# Side-chain requirements of a minibinder against an SHSP domain-containing protein

Target, an SHSP domain-containing protein from Actinomycetota: MMADGFNPQEMIDRFRERAEAVKKRNLPAVGGEERRLFIEQAERDFMDFSIISDASATLENGILTLSIDLRPPDSQSGEQG

Starting minibinder, 76 residues: HNNPNLTPEEREKIREIIKITEEEMEITKKLIEIVSKARWESTGEKIFYDLIELKSKLKMKLISLKIKKAYYEDML

Modelled complex:
């Protein structure tokens, strides 16, 4: 019953949406500094949103835990050390 | 770092894996530099965002390689 209005997976899924939205931003027409800042923000946002979108979440006793596994992809199960 | 349960052959194999991982990291770092330059020079909207995504994937690969290297270093 607790947290019926809050779903951690839905929150995580919105970060996937945010990452995709970065790719739809309008490019600045010109401007070295404006272009540089735009690029820096787009790169940072895309990476941050993408990392969070791959999280696993637990909500226990009011504590939300997000776990993001950055280890190399496992090509065979059970080969993790 | 001296794991007494490793044979000399196993230890040498682990060192080879570490060396290959380091070489992959150096290649990945060079690719990140190339993509960063190409993206700065890009004026096409689709190519621009394809390069942003590629750079993000390369950065994630570099993080994963660093973790792999540490894992094998801890085995020694």
């Amino acid at each position: 019953m607790m947290a019926d209005g809050f779903n951690p997976q839905e929150m995580i899924d919105r970060f996937r949406e945010r990452a995709e939205a970065v790719k739809k931003r309008n490019l600045p027409a010109v401007g070295g500094e404006e272009r540089r800042l735009f690029i820096e923000q787009a790169e940072r946002d895309f990476m941050d949103f993408s990392i969070i979108s791959d999280a696993s979440a637990t909500l226990e006793n009011g504590i939300l835990t997000l776990s993001i596994d950055l280890r190399p992809p496992d090509s065979q199960s059970g080969e993790q050390g | 770092h001296n794991n007494p349960n490793l044979t000399p052959e196993e230890r040498e194999k682990i060192r080879e894996i570490i060396k290959i991982t380091e070489e992959e990291m150096e290649i990945t770092k060079k690719l990140i530099e190339i993509v960063s330059k190409a993206r700065w020079e890009s004026t096409g909207e689709k190519i621009f965002y394809d390069l942003i995504e590629l750079k993000s994937k390369l950065k994630m690969k570099l993080i994963s390689l660093k973790i792999k290297k540490a894992y094998y270093e801890d085995m020694l």

The site is largely helical. Target R35, F38, I39, A42, E43, F46, M47 and I51 form its middle, flanked by V22, K23 and the R25–L27 loop on one side and by L70, R71 and P72 on the other. The binder lays its second helix along this surface, while the end of its first helix meets target R35, I39 and E43.

All structures here are predicted, and every verdict on binding is computed from them rather than measured. Each step makes one or two replacements in the parent sequence, the best design up to that point.

## The face of the second helix

In step 1, I52→Y/S64→F is expected to give a much weaker binder. In the parent sequence, I52 rests against target E43 and F46, and S64 hydrogen-bonds to the backbone of target L70 beside P72. The variant cannot be placed reliably on the target. Either aromatic ring could crowd the interface, and the starting design remains the parent sequence.

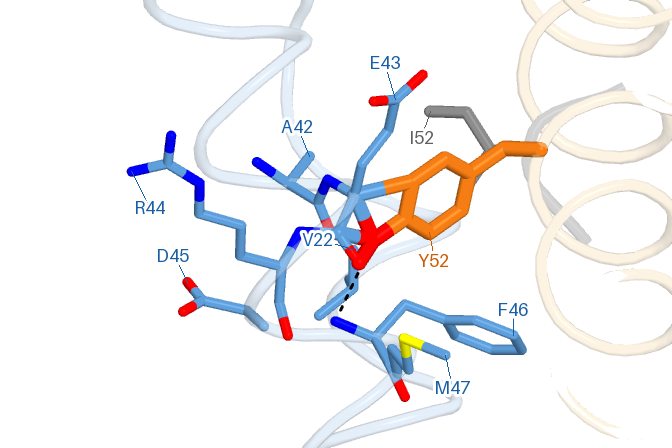
I52→Y near target A42, E43 and F46, with the old side chain gray, the new one orange and target residues blue. The close-ups each come from a single predicted structure, whose polar contacts are dashed; a bond that most other predictions lack is treated as absent in the text.

Step 2, S42→A/S64→V, is computed to be favorable. Binder A42 keeps the hydrogen bond to target R35, a backbone interaction that needs no serine hydroxyl. V64 gives up the bond to target L70 but still touches P72. Elsewhere, binder W40 reaches target G32, E45 bonds to the L27 backbone and K68 meets P72, while Y49, M60 and I63 each lose a contact. The benefit cannot be assigned to either replacement, and both are carried forward.

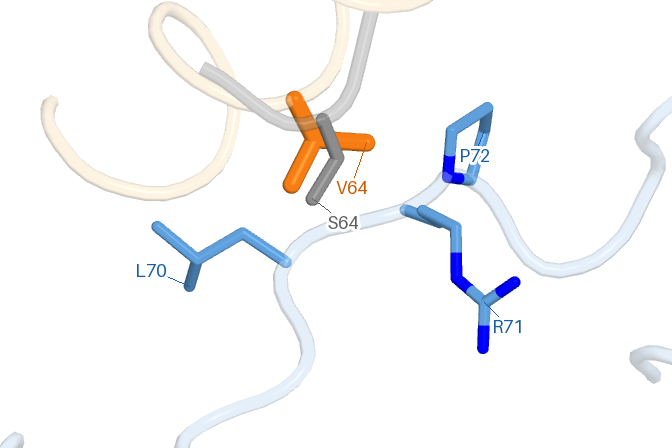
S64→V beside target L70, R71 and P72.

With I52→Y/M75→N, step 3 is expected to yield a far weaker binder, and the pair is dropped. No dependable complex emerges. Binder M75 has no persistent contact to lose, so suspicion falls on the tyrosine, which may be too large for the space against target E43 and F46.

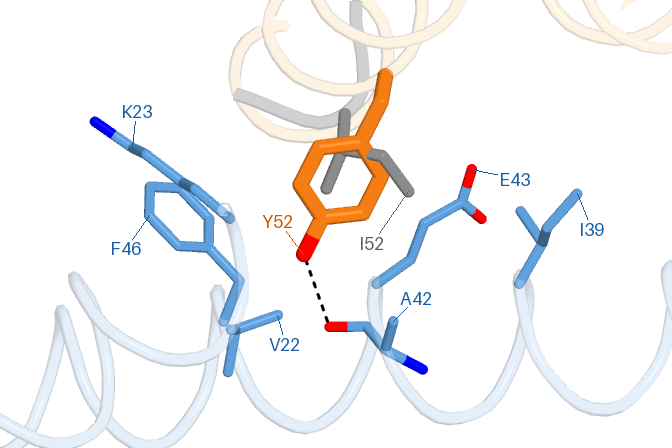
I52→Y among target I39, A42, E43 and F46.

Step 4 introduces I52→W/I67→F, which is computed to be strongly unfavorable and is not kept. Both isoleucines lie directly against the target, I52 on E43 and F46, and I67 on L70 and P72. With rings in their place, the binder's position becomes uncertain. Excess bulk is a plausible cause at either site.

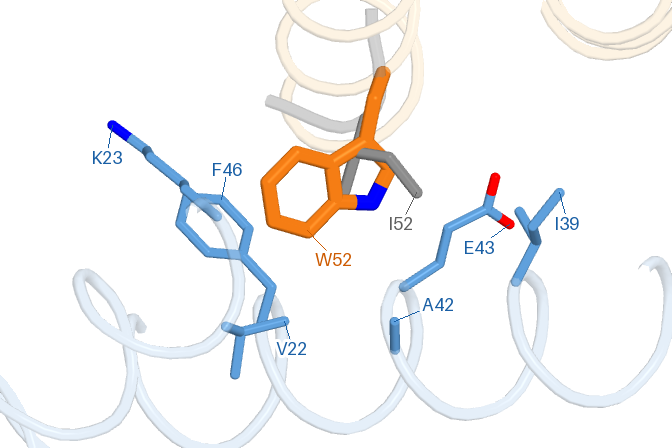
I52→W facing target A42, E43 and F46.

## The L27 loop and the charged rim

E45→Q/Y49→R, in step 5, is expected to be a much weaker binder and is set aside. In the parent sequence, E45 touches target L27 and bonds to its backbone, while Y49 covers V22 and K23 and bonds to the R25 backbone. Q45 bonds to R25 instead, and R49 retains only K23, putting like charges together. Binder R39 and W40 also lose their backbone bonds to target R35, which suggests that the disturbance spreads to the first helix.

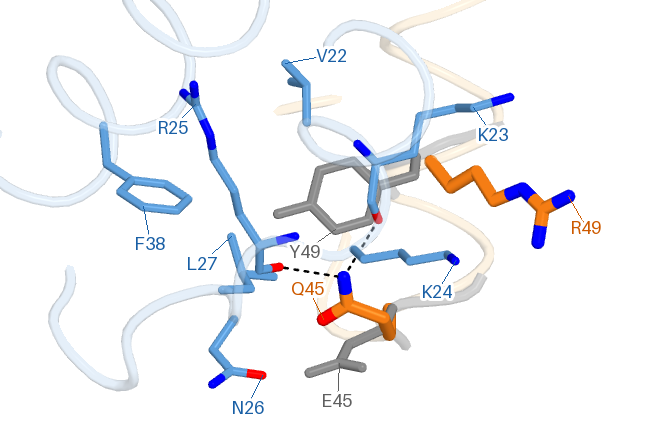
E45→Q/Y49→R alongside target V22, K23, R25 and L27.

The single replacement of step 6, K55→G, is computed to be unfavorable. Lysine lies along target E43 and forms a salt bridge with it, whereas glycine scarcely reaches that residue. Binder K59 also loses target M47, and new contacts by Y49 and I52 evidently do not compensate. The lost charge pair and glycine's poor helix propensity may both contribute, and K55 stays.

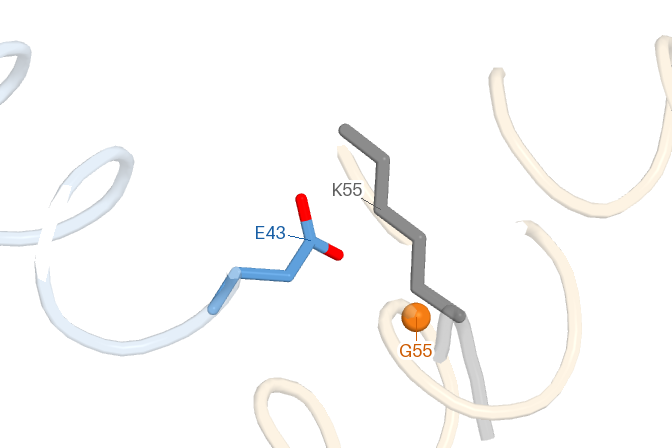
K55→G opposite target E43.

For step 7, E45→P/I52→Y, the expectation is a far weaker binder. The model settles on no trustworthy arrangement. Proline removes the carboxylate that could accept a hydrogen bond from the target L27 backbone and may distort the helix, while tyrosine again adds bulk beside target F46. Neither is retained.

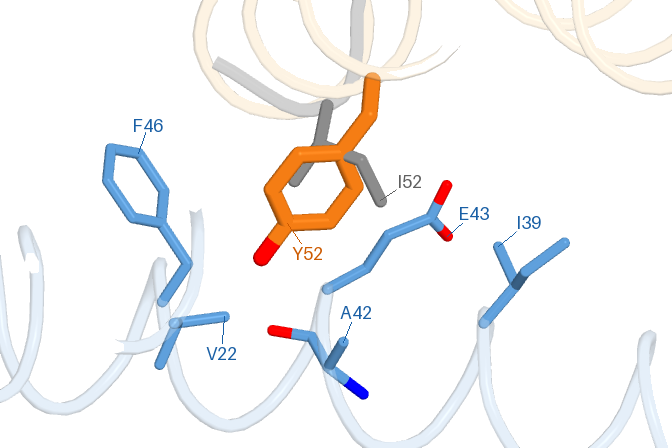
I52→Y with target V22, A42, E43 and F46.

Step 8 makes only E41→Q, and this is computed to be highly unfavorable. Binder E41 just grazes target R35, and Q41 makes no lasting contact. Nearby, binder R39 loses its backbone bond to R35, and W40 loses its packing against G32 and R35. The slight direct contact does not explain so large an effect, though the negative charge may help hold this end of the helix near the arginine. E41 is kept.

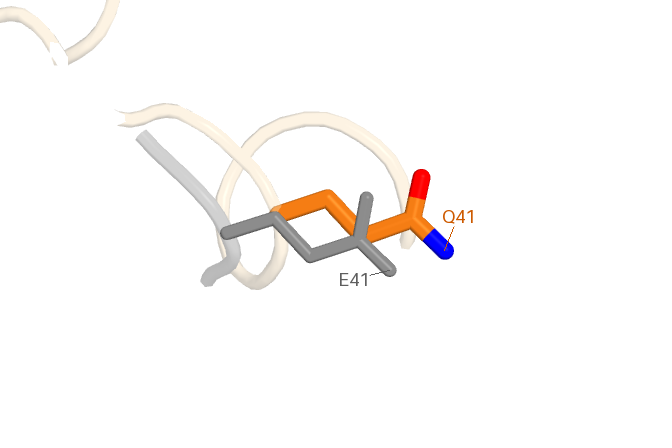
E41→Q, with no target residue close enough to be drawn.

In step 9, E41→D/E45→W is expected to make a much weaker binder, leaving the parent sequence unchanged. The variant has no well-defined placement. Aspartate preserves the charge at position 41 with a shorter reach, and tryptophan puts a large ring where glutamate meets the target L27 backbone. Their effects cannot be separated.

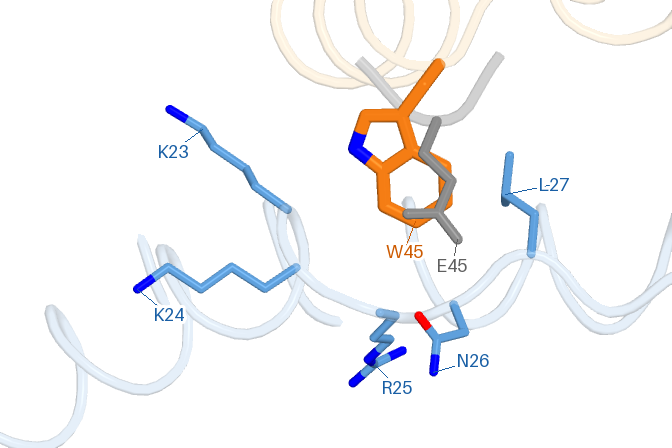
E45→W next to target R25, N26 and L27.

Step 10, E53→L/K55→V, is computed to be very unfavorable and is discarded. The parent sequence pairs binder E53 with target K23 and binder K55 with target E43. Hydrophobic side chains can form neither salt bridge, which may be why no convincing complex is predicted.

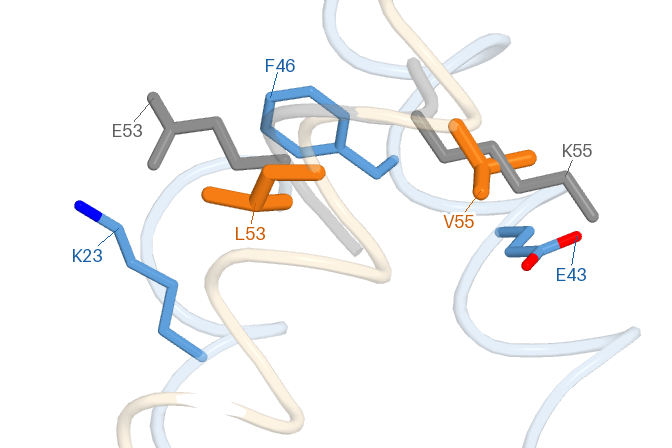
E53→L/K55→V near target K23, E43 and F46.

## The two ends of the interface and the span between

Step 11 brings V64→S/Y71→Q, and the result is expected to be a stronger binder. The restored serine again bonds to the target L70 backbone. Binder Q71 forms a hydrogen bond with target S75, where tyrosine had no stable contact. M60 regains target M47, I63 regains L70 and I67 meets R71. Polar anchors may seat this end of the helix more closely, although neither is tested alone. Both enter the parent sequence, joining A42.

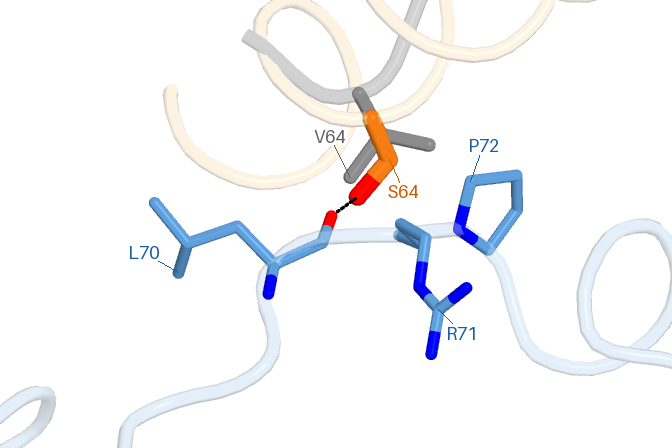
V64→S beside target L70, R71 and P72.

R39→W/F48→W, the pair in step 12, is computed to be severely unfavorable. Binder R39 touches target I39 and forms a salt bridge with E43, while F48 nests among target L27, F38 and I39. The two tryptophans leave the docking unresolved, perhaps because they overfill neighboring spaces around target I39. Neither is adopted.

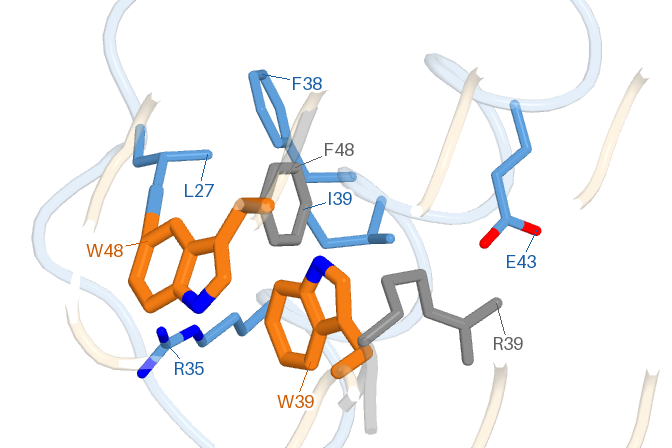
R39→W/F48→W around target L27, R35, F38, I39 and E43.

In step 13, E53→Y/K55→I is expected to produce a far weaker binder and is rejected. Y53 still touches target F46 and I55 still touches E43, but both salt bridges disappear. Binder K59 pairs with E43 instead, without rescuing the design. As in step 10, hydrophobic contact seems a poor substitute for complementary charge.

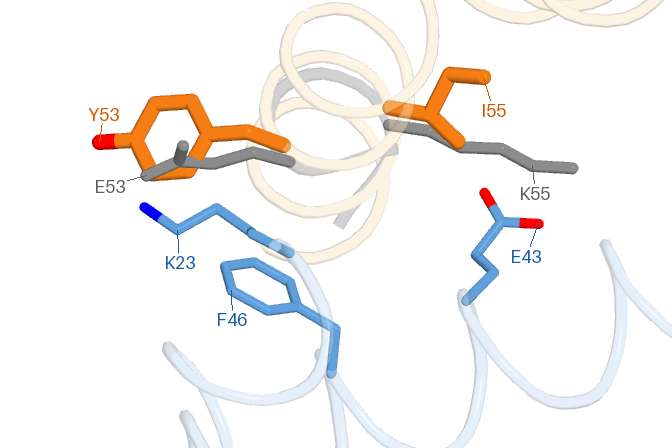
E53→Y/K55→I opposite target K23, E43 and F46.

Step 14, W40→H/M60→G, is computed to be strongly unfavorable, so the parent sequence stands. Binder W40 spreads across target R35, R36 and I39, and M60 covers target M47 and I51. Both replacements remove nonpolar surface, at widely separated points, which could explain why no reliable binding mode is found.

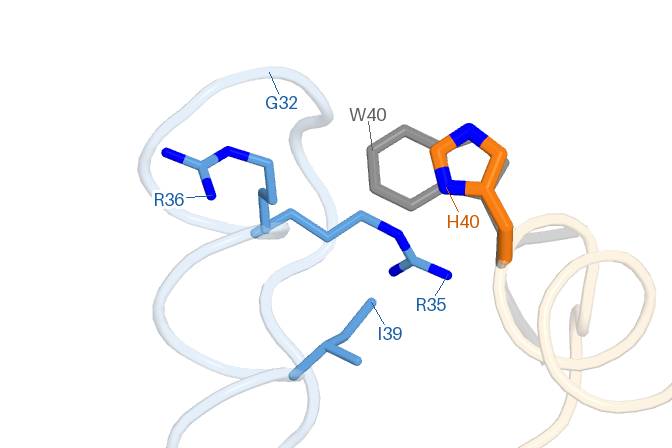
W40→H near target G32, R35, R36 and I39.

## The surface around target I39 and E43

Step 15 changes one residue, R39→I, and is expected to give a stronger binder. The isoleucine keeps the backbone bond to target R35 and the contact with the target's own I39, but no longer reaches E43. That salt bridge thus appears dispensable, perhaps because binder K55 already pairs with E43. A compact hydrophobic side chain may suit target I39 better than a flexible, charged one. The replacement is carried forward.

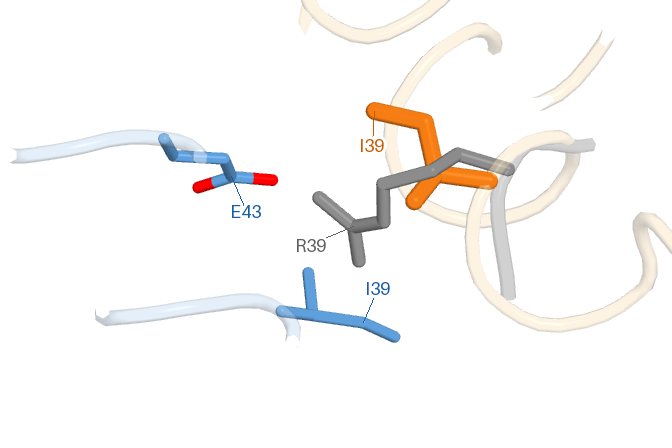
Binder R39→I beside target I39 and E43.

In step 16, I52→N is computed to be highly unfavorable, and isoleucine is retained. I52 sits closely against target A42, E43 and F46, whereas asparagine only brushes them. This lone replacement shows the position's importance in the models. Together with the aromatic variants, it suggests a space suited to a medium-sized aliphatic side chain.

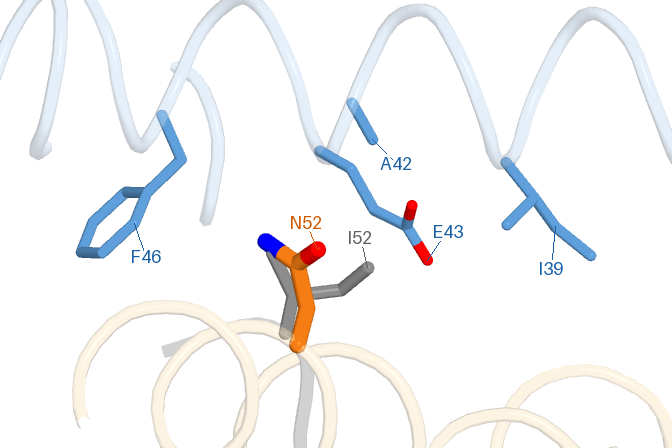
I52→N facing target A42, E43 and F46.

## What the target asks of a binder

The best design comes from step 15 and differs from the start by R39→I/S42→A/Y71→Q. It is expected to be a much stronger binder than the starting design, and its interface is predicted with confidence.

Final sequence: HNNPNLTPEEREKIREIIKITEEEMEITKKLIEIVSKAIWEATGEKIFYDLIELKSKLKMKLISLKIKKAQYEDML

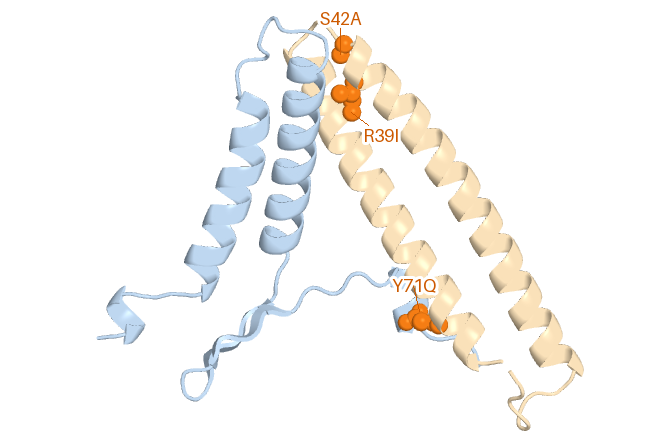
The whole final complex, with the target pale blue, the binder pale orange and side chains that differ from the start as orange spheres.

The predictions favor a hydrophobic strip of carefully matched size. Binder I52 lies at its center against target A42, E43 and F46. Binder I39, W40 and F48 surround target I39, Y49 covers target V22 and K23, and M60, I63 and I67 extend the strip to target M47, I51 and L70. Only positions 39 and 52 are tested singly, so the other preferences are less certain.

Around this strip, the models favor charged and polar partners: binder E53 for target K23, K55 for E43, E45 for the L27 backbone and S64 for the L70 backbone. They also favor glutamate at binder position 41, despite its slight contact. A42 and Q71 belong to favorable pairs, but their individual value is unresolved.

The predictions argue against asparagine or large aromatic rings at binder position 52, glutamine at 41, glycine at 55, and exchanging the charges at 53 and 55 for hydrophobic groups. Paired replacements that enlarge F48 or I67, or shrink W40 and M60, also fare poorly. The one salt bridge computed to be worth giving up is that of binder R39, in exchange for an isoleucine against the target's hydrophobic surface.